Designing a minibinder for rRNA maturation RNase YbeY from Candidatus Roizmanbacteria

Target sequence: MIIVNSDPRYHITKKKIKLYASSTLLSLGISDNYDVNIIFVGKRKMKTIAYKYKHENFALPVLTFPYVDDKNEQNKLLGEIFICYPQALLLAAEKEKKVYDMIEQLIEHGIKNLVNET

Starting binder: MPSDMTLKEAIALFLSWSPEQQTEMVAYAKRRRDNGGSSPPPPPYPTELFEALYRLPKEGDFTAEDLEAIKRDD

The predicted pose of the binder on its target:
């Protein structure tokens, strides 16, 4: 199940995000009993997370955190994907992509990292 | 003056402005959207930036709220 949390001021459609993330997981052969949390944050929050866990003093556009609890296989959380919405906007502009397409690319990247970095 | 700015360049220009000018630009963008694009013209500098920001992502994919998100430090 895909859980999406976001600042309500961000122009995102949670339903589209959930559908895209679910489709991406299925395309990678991941069972629908795995959960993924997708969290949209601002620059300050992401900079804090990036400093604490990656020792970067910069708001990264995406960070992923796989869960390591392999003792409970019934309700597995695959991990969490943090997306910095303002940085996604800047990347979309830089790459000449629509904002939604850039967000989809960041979600796909995060999911592949969670799947491949078990 | 016609704008040849890319969206990236327009955002960079917006970010180089004072916080007061950024706030005025966001307010203008919201007002123009709410009035269907028929607002009185603002001072020349915000108008050029506004048109660059709204022209390039065509069909309104990039919003006034997105400018506000880029400006905000949270």
């Amino acid at each position: 199940m895909i859980i999406v949390n976001s600042d309500p001021r961000y122009h995102i459609t949670k339903k589209k995000i959930k559908l895209y993330a679910s489709s991406t997981l299925l395309s990678l052969g991941i069972s629908d009993n795995y959960d993924v949390n997708i969290i949209f944050v601002g620059k300050r929050k992401m900079k804090t997370i990036a400093y604490k866990y990656k020792h970067e003093n910069f708001a990264l556009p995406v960070l992923t955190f796989p869960y390591v609890d392999d003792k409970n296989e019934q309700n597995k959380l695959l991990g969490e994907i943090f997306i910095c919405y303002p940085q996604a906007l800047l990347l979309a502009a830089e790459k000449e992509k629509k904002v939604y397409d850039m967000i989809e690319q960041l979600i796909e990247h995060g999911i592949k990292n969670l799947v491949n970095e078990t | 003056m016609p704008s040849d700015m890319t969206l990236k360049e327009a955002i960079a220009l917006f970010l180089s402005w004072s916080p007061e000018q950024q706030t005025e630009m966001v307010a203008y963008a919201k007002r123009r959207r709410d009035n269907g694009g028929s607002s009185p013209p603002p001072p020349p500098y915000p108008t050029e930036l506004f048109e660059a920001l709204y022209r390039l992502p065509k069909e309104g994919d990039f919003t006034a709220e997105d400018l506000e998100a880029i400006k905000r430090d949270d």

All structures and outcomes here are model predictions, not experimental results.

1. How is the binder with mutations L7K, K8R, F50Y and F62L predicted to bind, compared with the starting design? Result: More weakly. In helix 1, K7 keeps leucine's contact with target A93 and adds a hydrogen bond to the target's K97 backbone, while R8 still meets target E94. But the loop residue F62 rested against target L89, which the smaller leucine only grazes, a possible cause of the loss. Position 50 is off the interface.

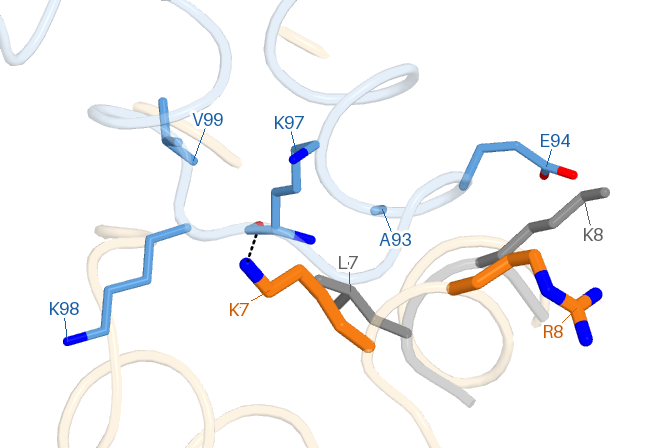
L7K and K8R near target A93, E94 and K97, with old side chains gray, new ones orange and target residues blue. The close-ups each come from a single predicted structure, whose polar contacts are dashed; the text counts only contacts that most of the models share.

2. Is the predicted effect of T63Q, R72S, D73Y and D74E on affinity positive, negative or null? Result: Negative. The binder's tail loses its salt bridges, D73 to target R44 and D74 to target R9, and Y73 only leans on target K43. Q63 gives up contact with target H11. S72 removes a positive charge near target R9, but the lost pairings probably outweigh any relief.

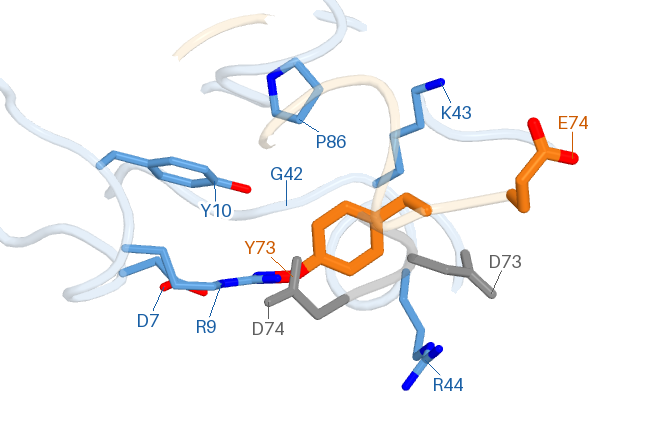
D73Y and D74E near target R9, K43 and R44.

3. If L7K and P40E were the only differences from the current lead, would predicted binding remain the same? Result: Yes, roughly, so the starting design stays. K7 hydrogen-bonds to target E96 and the target's K97 backbone, and binder K8 and I11 gain contacts with target A93. Loop position 40 stays clear of the target. The added contacts bring no evident gain.

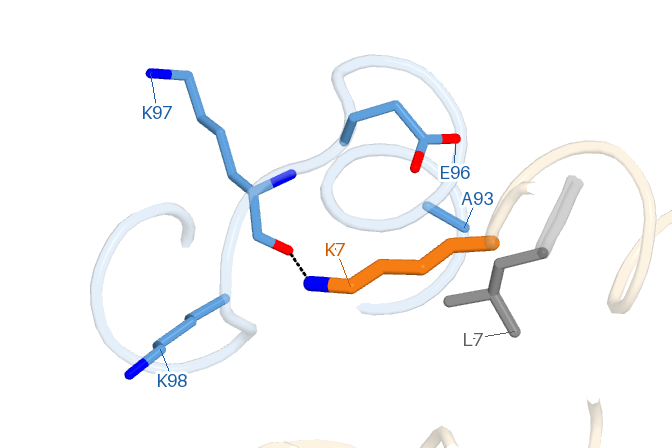
L7K near target A93, E96 and K97.

4. How is the D4N, L7K, S38D, K58Q variant expected to bind relative to the current lead? Result: More weakly. Here K7 lies against target A93 without forming hydrogen bonds, and the other mutations are off the interface. Binder F62 even gains contact with target A93 and V99, so the contacts do not explain the decline.

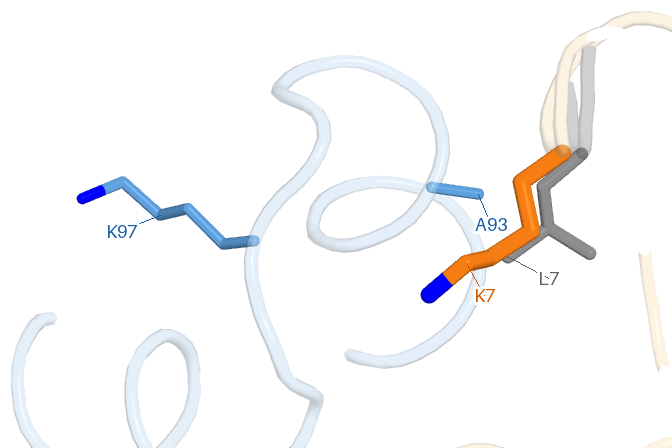
L7K near target A93 and K97.

5. Do L7K, T47E, P57S and K58A have a positive, negative or null effect on computed affinity? Result: Positive, and this candidate becomes the current lead. K7 touches target A93 and hydrogen-bonds to target E96 and the target's K97 backbone; lysine offers both a hydrocarbon stem and a polar tip. Candidate 3 makes the same contacts without improving, so the helix 3 mutations, all off the interface, may help indirectly.

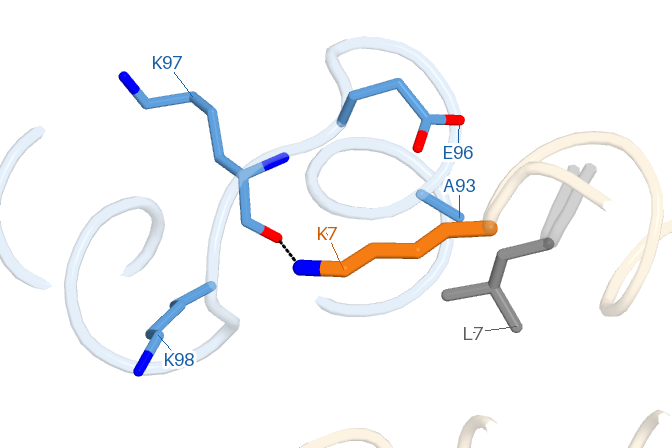
L7K beside target A93, E96, K97 and K98.

6. With D61V, D66Y and D73E, would predicted binding stay the same? Result: No, it would fall sharply, and the model cannot place the binder reliably. In the lead, D61 hydrogen-bonds to the target's V99 backbone, D66 in helix 4 to target Y85, and D73 through its backbone to target R44. Valine has no polar side chain and tyrosine is much bulkier than aspartate, though no single cause is isolated.

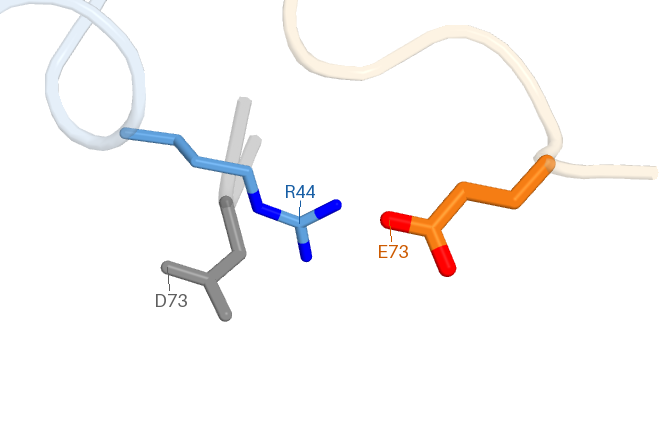
D73E near target R44, with the variant laid onto the earlier design's pose.

7. How does modelled binding of the D61Y, E65M, R72L, D73N variant compare with the current lead? Result: It is far weaker, with no dependable binding position. The lead's D61 sits against target K98, E65 and R72 lie near target R9, and D73 meets target R44. Removing acidic side chains from this positively charged surface plausibly hurts.

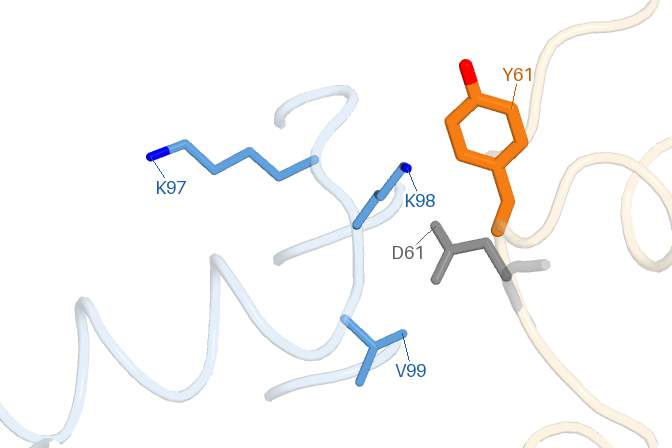
D61Y near target K97, K98 and V99.

8. Is the predicted effect of K30I and S39G positive, negative or null? Result: Strongly positive, and both mutations enter the current lead. Neither position 30 in helix 2 nor loop position 39 contacts the target, before or after. Helix 1 shifts its contacts: K8 leans on target A93, I11 reaches target L90, and K7 leaves target E96. An effect on the binder's own fold is possible, but the contacts leave the large gain unexplained.

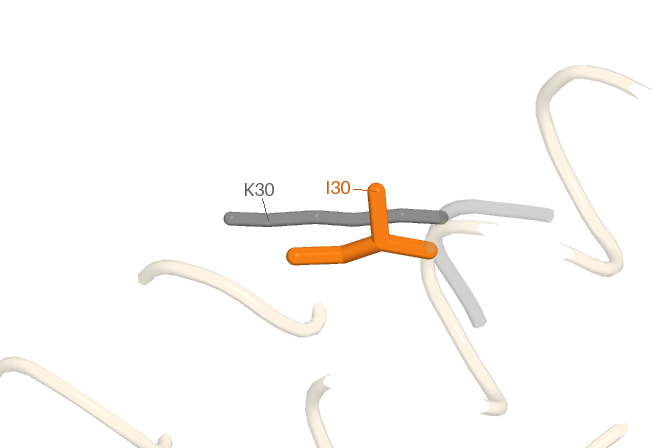
K30I, with no target residue close enough to be drawn.

9. Would I11V and D66E leave computed binding unchanged? Result: No, it would drop steeply, leaving the binder's placement uncertain. In the lead, I11 touches target L90, while D66 hydrogen-bonds to target Y85 and nestles against it and L89. Glutamate keeps the charge but may overshoot that bond, and valine shortens a nonpolar contact. This pair alone cannot separate the effects.

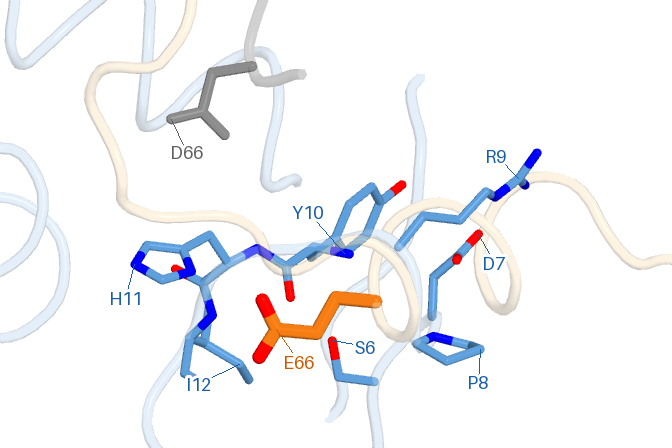
D66E with target residues S6 to I12, the variant laid onto the earlier design's pose.

10. How is the K7A, D66V, I70Y variant predicted to bind compared with the current lead? Result: Much more weakly, and no trustworthy complex emerges. A7 and V66 cannot make the side-chain hydrogen bonds to the target's K97 backbone and Y85. I70, in helix 4, lies against target L89 and L90, where tyrosine may be too large and polar.

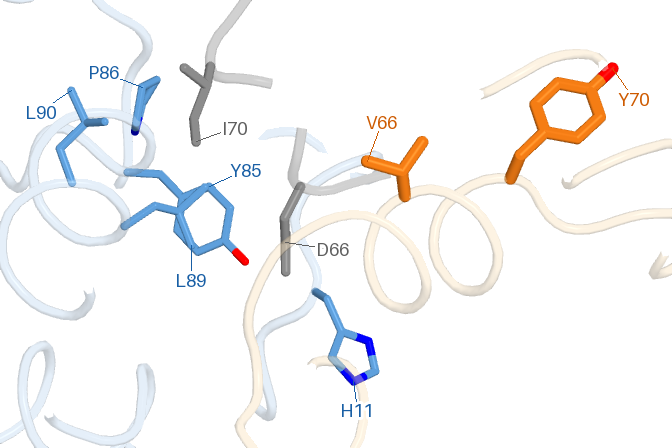
I70Y and D66V near target Y85, L89 and L90, with the variant laid onto the earlier design's pose.

11. Are I11V, Y54A and E68D together positive, negative or null for expected affinity? Result: Positive, and all are carried into the current lead. Position 11 trades contact with target L90 for target A93, a small nonpolar partner for valine. Positions 54 and 68 are off the interface, and the credit cannot be divided. Since valine is tolerated here, D66E is the likelier problem in candidate 9.

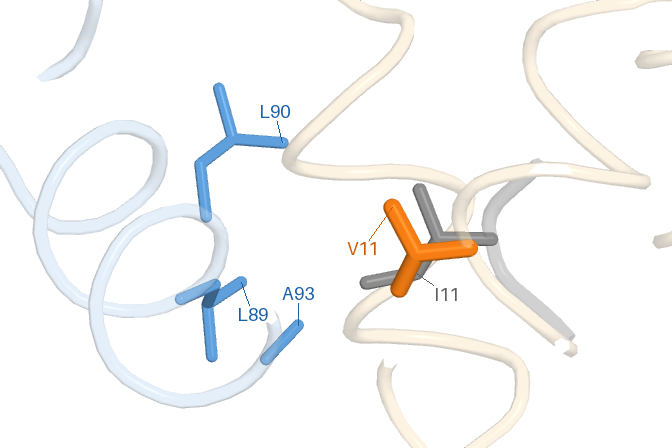
I11V near target L89, L90 and A93.

12. If K7L, I70R, D73Q and D74R were introduced, would predicted binding hold steady? Result: No, it would decrease greatly, with no credible docking. The tail gives up the charges that pair with target R44 and R9, and R74 probably repels those arginines. R70 brings charge to a site formed by target leucines, and L7 lacks lysine's hydrogen-bonding tip.

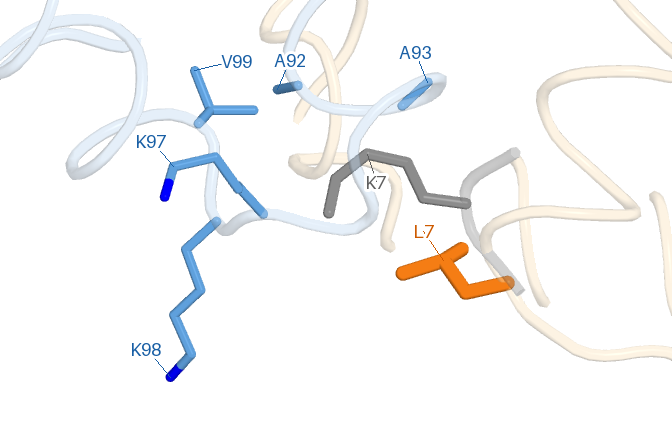
K7L near target A93, K97 and V99, with the variant laid onto the earlier design's pose.

13. How does the K7S, D66E, K71Y variant compare with the current lead in modelled binding? Result: It binds far more weakly, and its position is unresolved. Serine is probably too short to reach the target's K97 backbone as K7 does, whereas K71 only brushes target K43. D66E recurs from candidate 9, strengthening the suspicion that target Y85 suits the shorter acid.

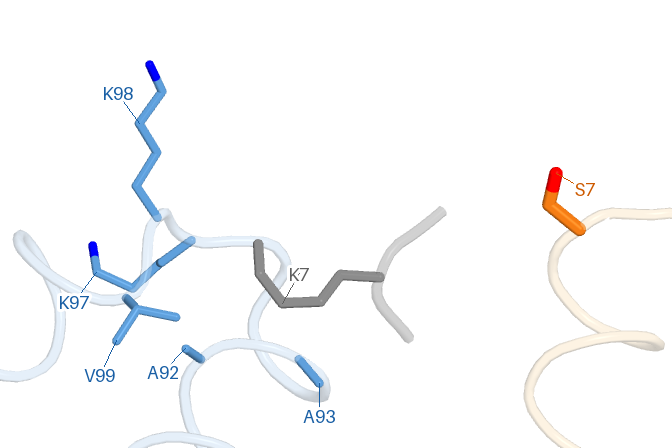
K7S near target A93, K97 and V99, with the variant laid onto the earlier design's pose.

14. Is the computed effect of K7I, V11I, A58K and A69V positive, negative or null? Result: Strongly negative. I7 keeps target A93 but loses the bond to target K97, I11 returns to target L90, and binder K8 loses its packing against target E94. Position 58 remains off the interface. In helix 4, V69 adds target P86 and L89 to alanine's contacts with target Y10 and Y85. The extra bulk may crowd this site, or the loosened helix 1 may be responsible.

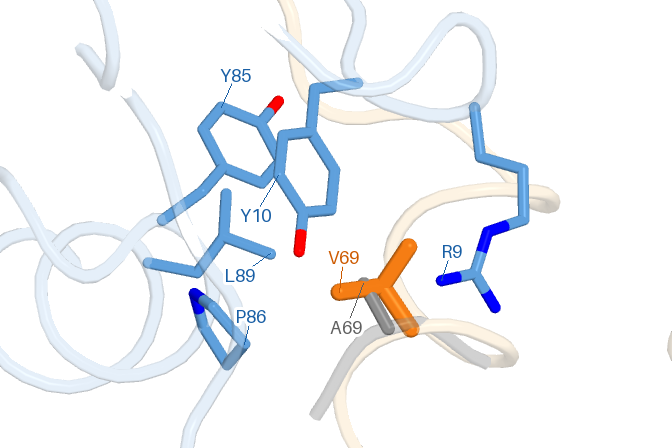
A69V near target Y10, Y85, P86 and L89.

15. With L15F, D66M and I70V, would predicted binding be the same? Result: No, it would be much weaker, and the binder sits differently. M66 loses touch with target Y85 and L89, and V70 moves from the target's leucines to P86. L15 only skimmed target L90, whereas F15 meets target Y10 and Y85. That aromatic contact apparently cannot replace the original helix 4 contacts.

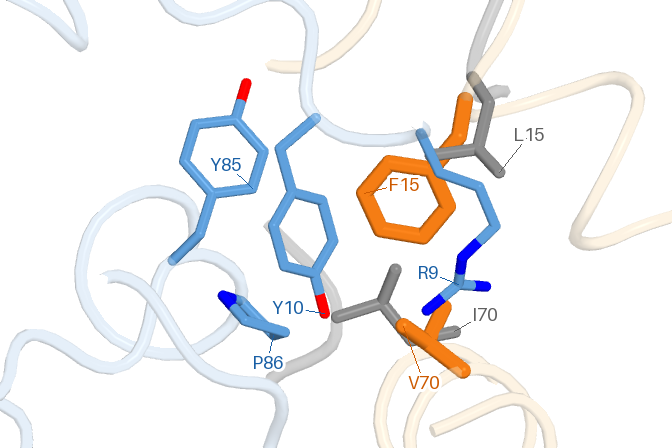
I70V and L15F near target Y10, Y85 and P86, with the old binder laid onto the new pose.

16. How is the K71Q, D74W variant expected to bind relative to the current lead? Result: Far more weakly. Position 71 grazes target K43 either way. W74 lies against target R9 and Y10 and makes backbone bonds to target K43 and R44, but forfeits aspartate's salt bridge to target R9 and backbone bond to target K45. Charge seems to matter more here than size.

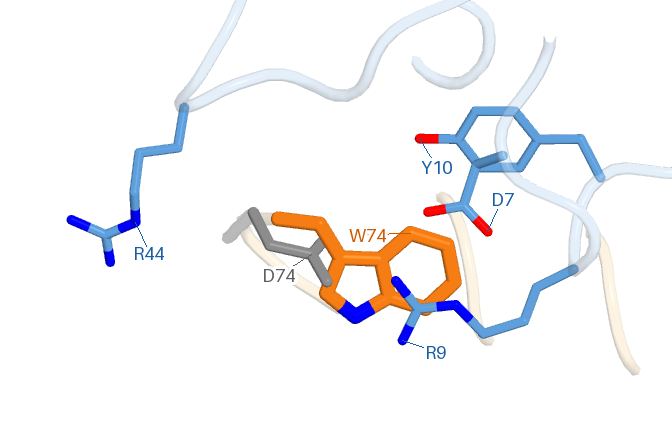
D74W near target R9, Y10 and R44.

17. Do K8R and V11S have a positive, negative or null effect on predicted affinity? Result: Strongly negative, without a reliable arrangement of the complex. The lead's K8 forms a salt bridge with target E94, and both K8 and V11 touch target A93. Arginine keeps the charge but changes the shape, and polar serine probably suits target A93 poorly. Either could be responsible.

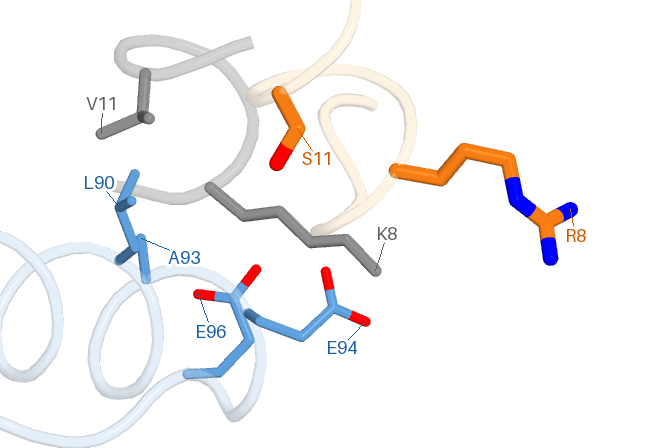
K8R and V11S near target L90, A93 and E94, with the variant laid onto the earlier design's pose.

18. Would modelled binding remain the same with A69V and I70F? Result: No, it would fall a long way, and the model settles on no convincing placement. The lead's A69 fits against target Y10 and Y85, and I70 against target L89 and L90. Both replacements stay nonpolar but are larger, suggesting limited room under helix 4.

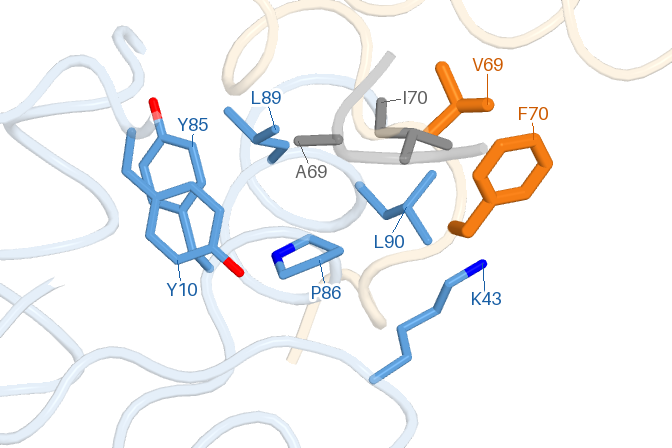
I70F and A69V near target Y10, Y85, L89 and L90, with the variant laid onto the earlier design's pose.

The best design is candidate 11, carrying L7K, I11V, K30I, S39G, T47E, Y54A, P57S, K58A and E68D. It is predicted to bind far better than the starting design, with a confidently modelled interface.

Final binder: MPSDMTKKEAVALFLSWSPEQQTEMVAYAIRRRDNGGSGPPPPPYPEELFEALARLSAEGDFTAEDLDAIKRDD

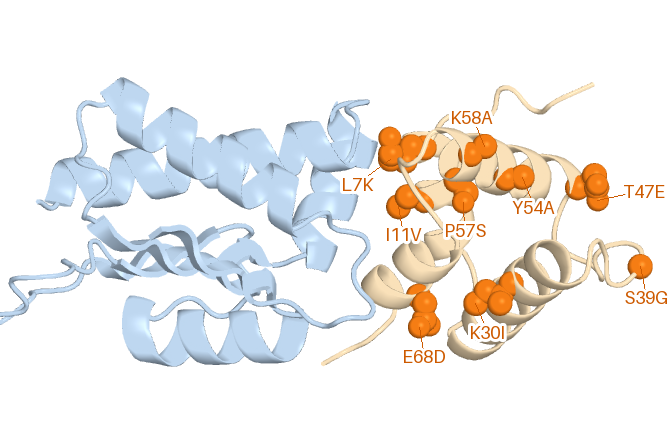
The final complex, with the target pale blue, the binder pale orange and side chains that differ from the start as orange spheres.

In helix 1, the predictions favor lysine at 7 to reach the target's K97 backbone, lysine at 8 to pair with target E94, and a small nonpolar residue at 11 against target A93. In the loop before helix 4, they favor D61 beside target K98 and V99, and F62 against target L89. Helix 4 appears to need a close fit: aspartate at 66 for target Y85, alanine at 69 against target Y10 and Y85, and isoleucine at 70 against target L89 and L90. The tail does best with D73 and D74 facing target R44 and R9.

The predictions argue against replacing D66, even with glutamate, enlarging position 69, resizing position 70 or removing the tail's negative charges. Because mutations always come in groups, these preferences are inferences. Every improvement includes mutations away from the interface, so the predictions favor keeping the helix 4 and tail contacts intact while varying the rest of the binder.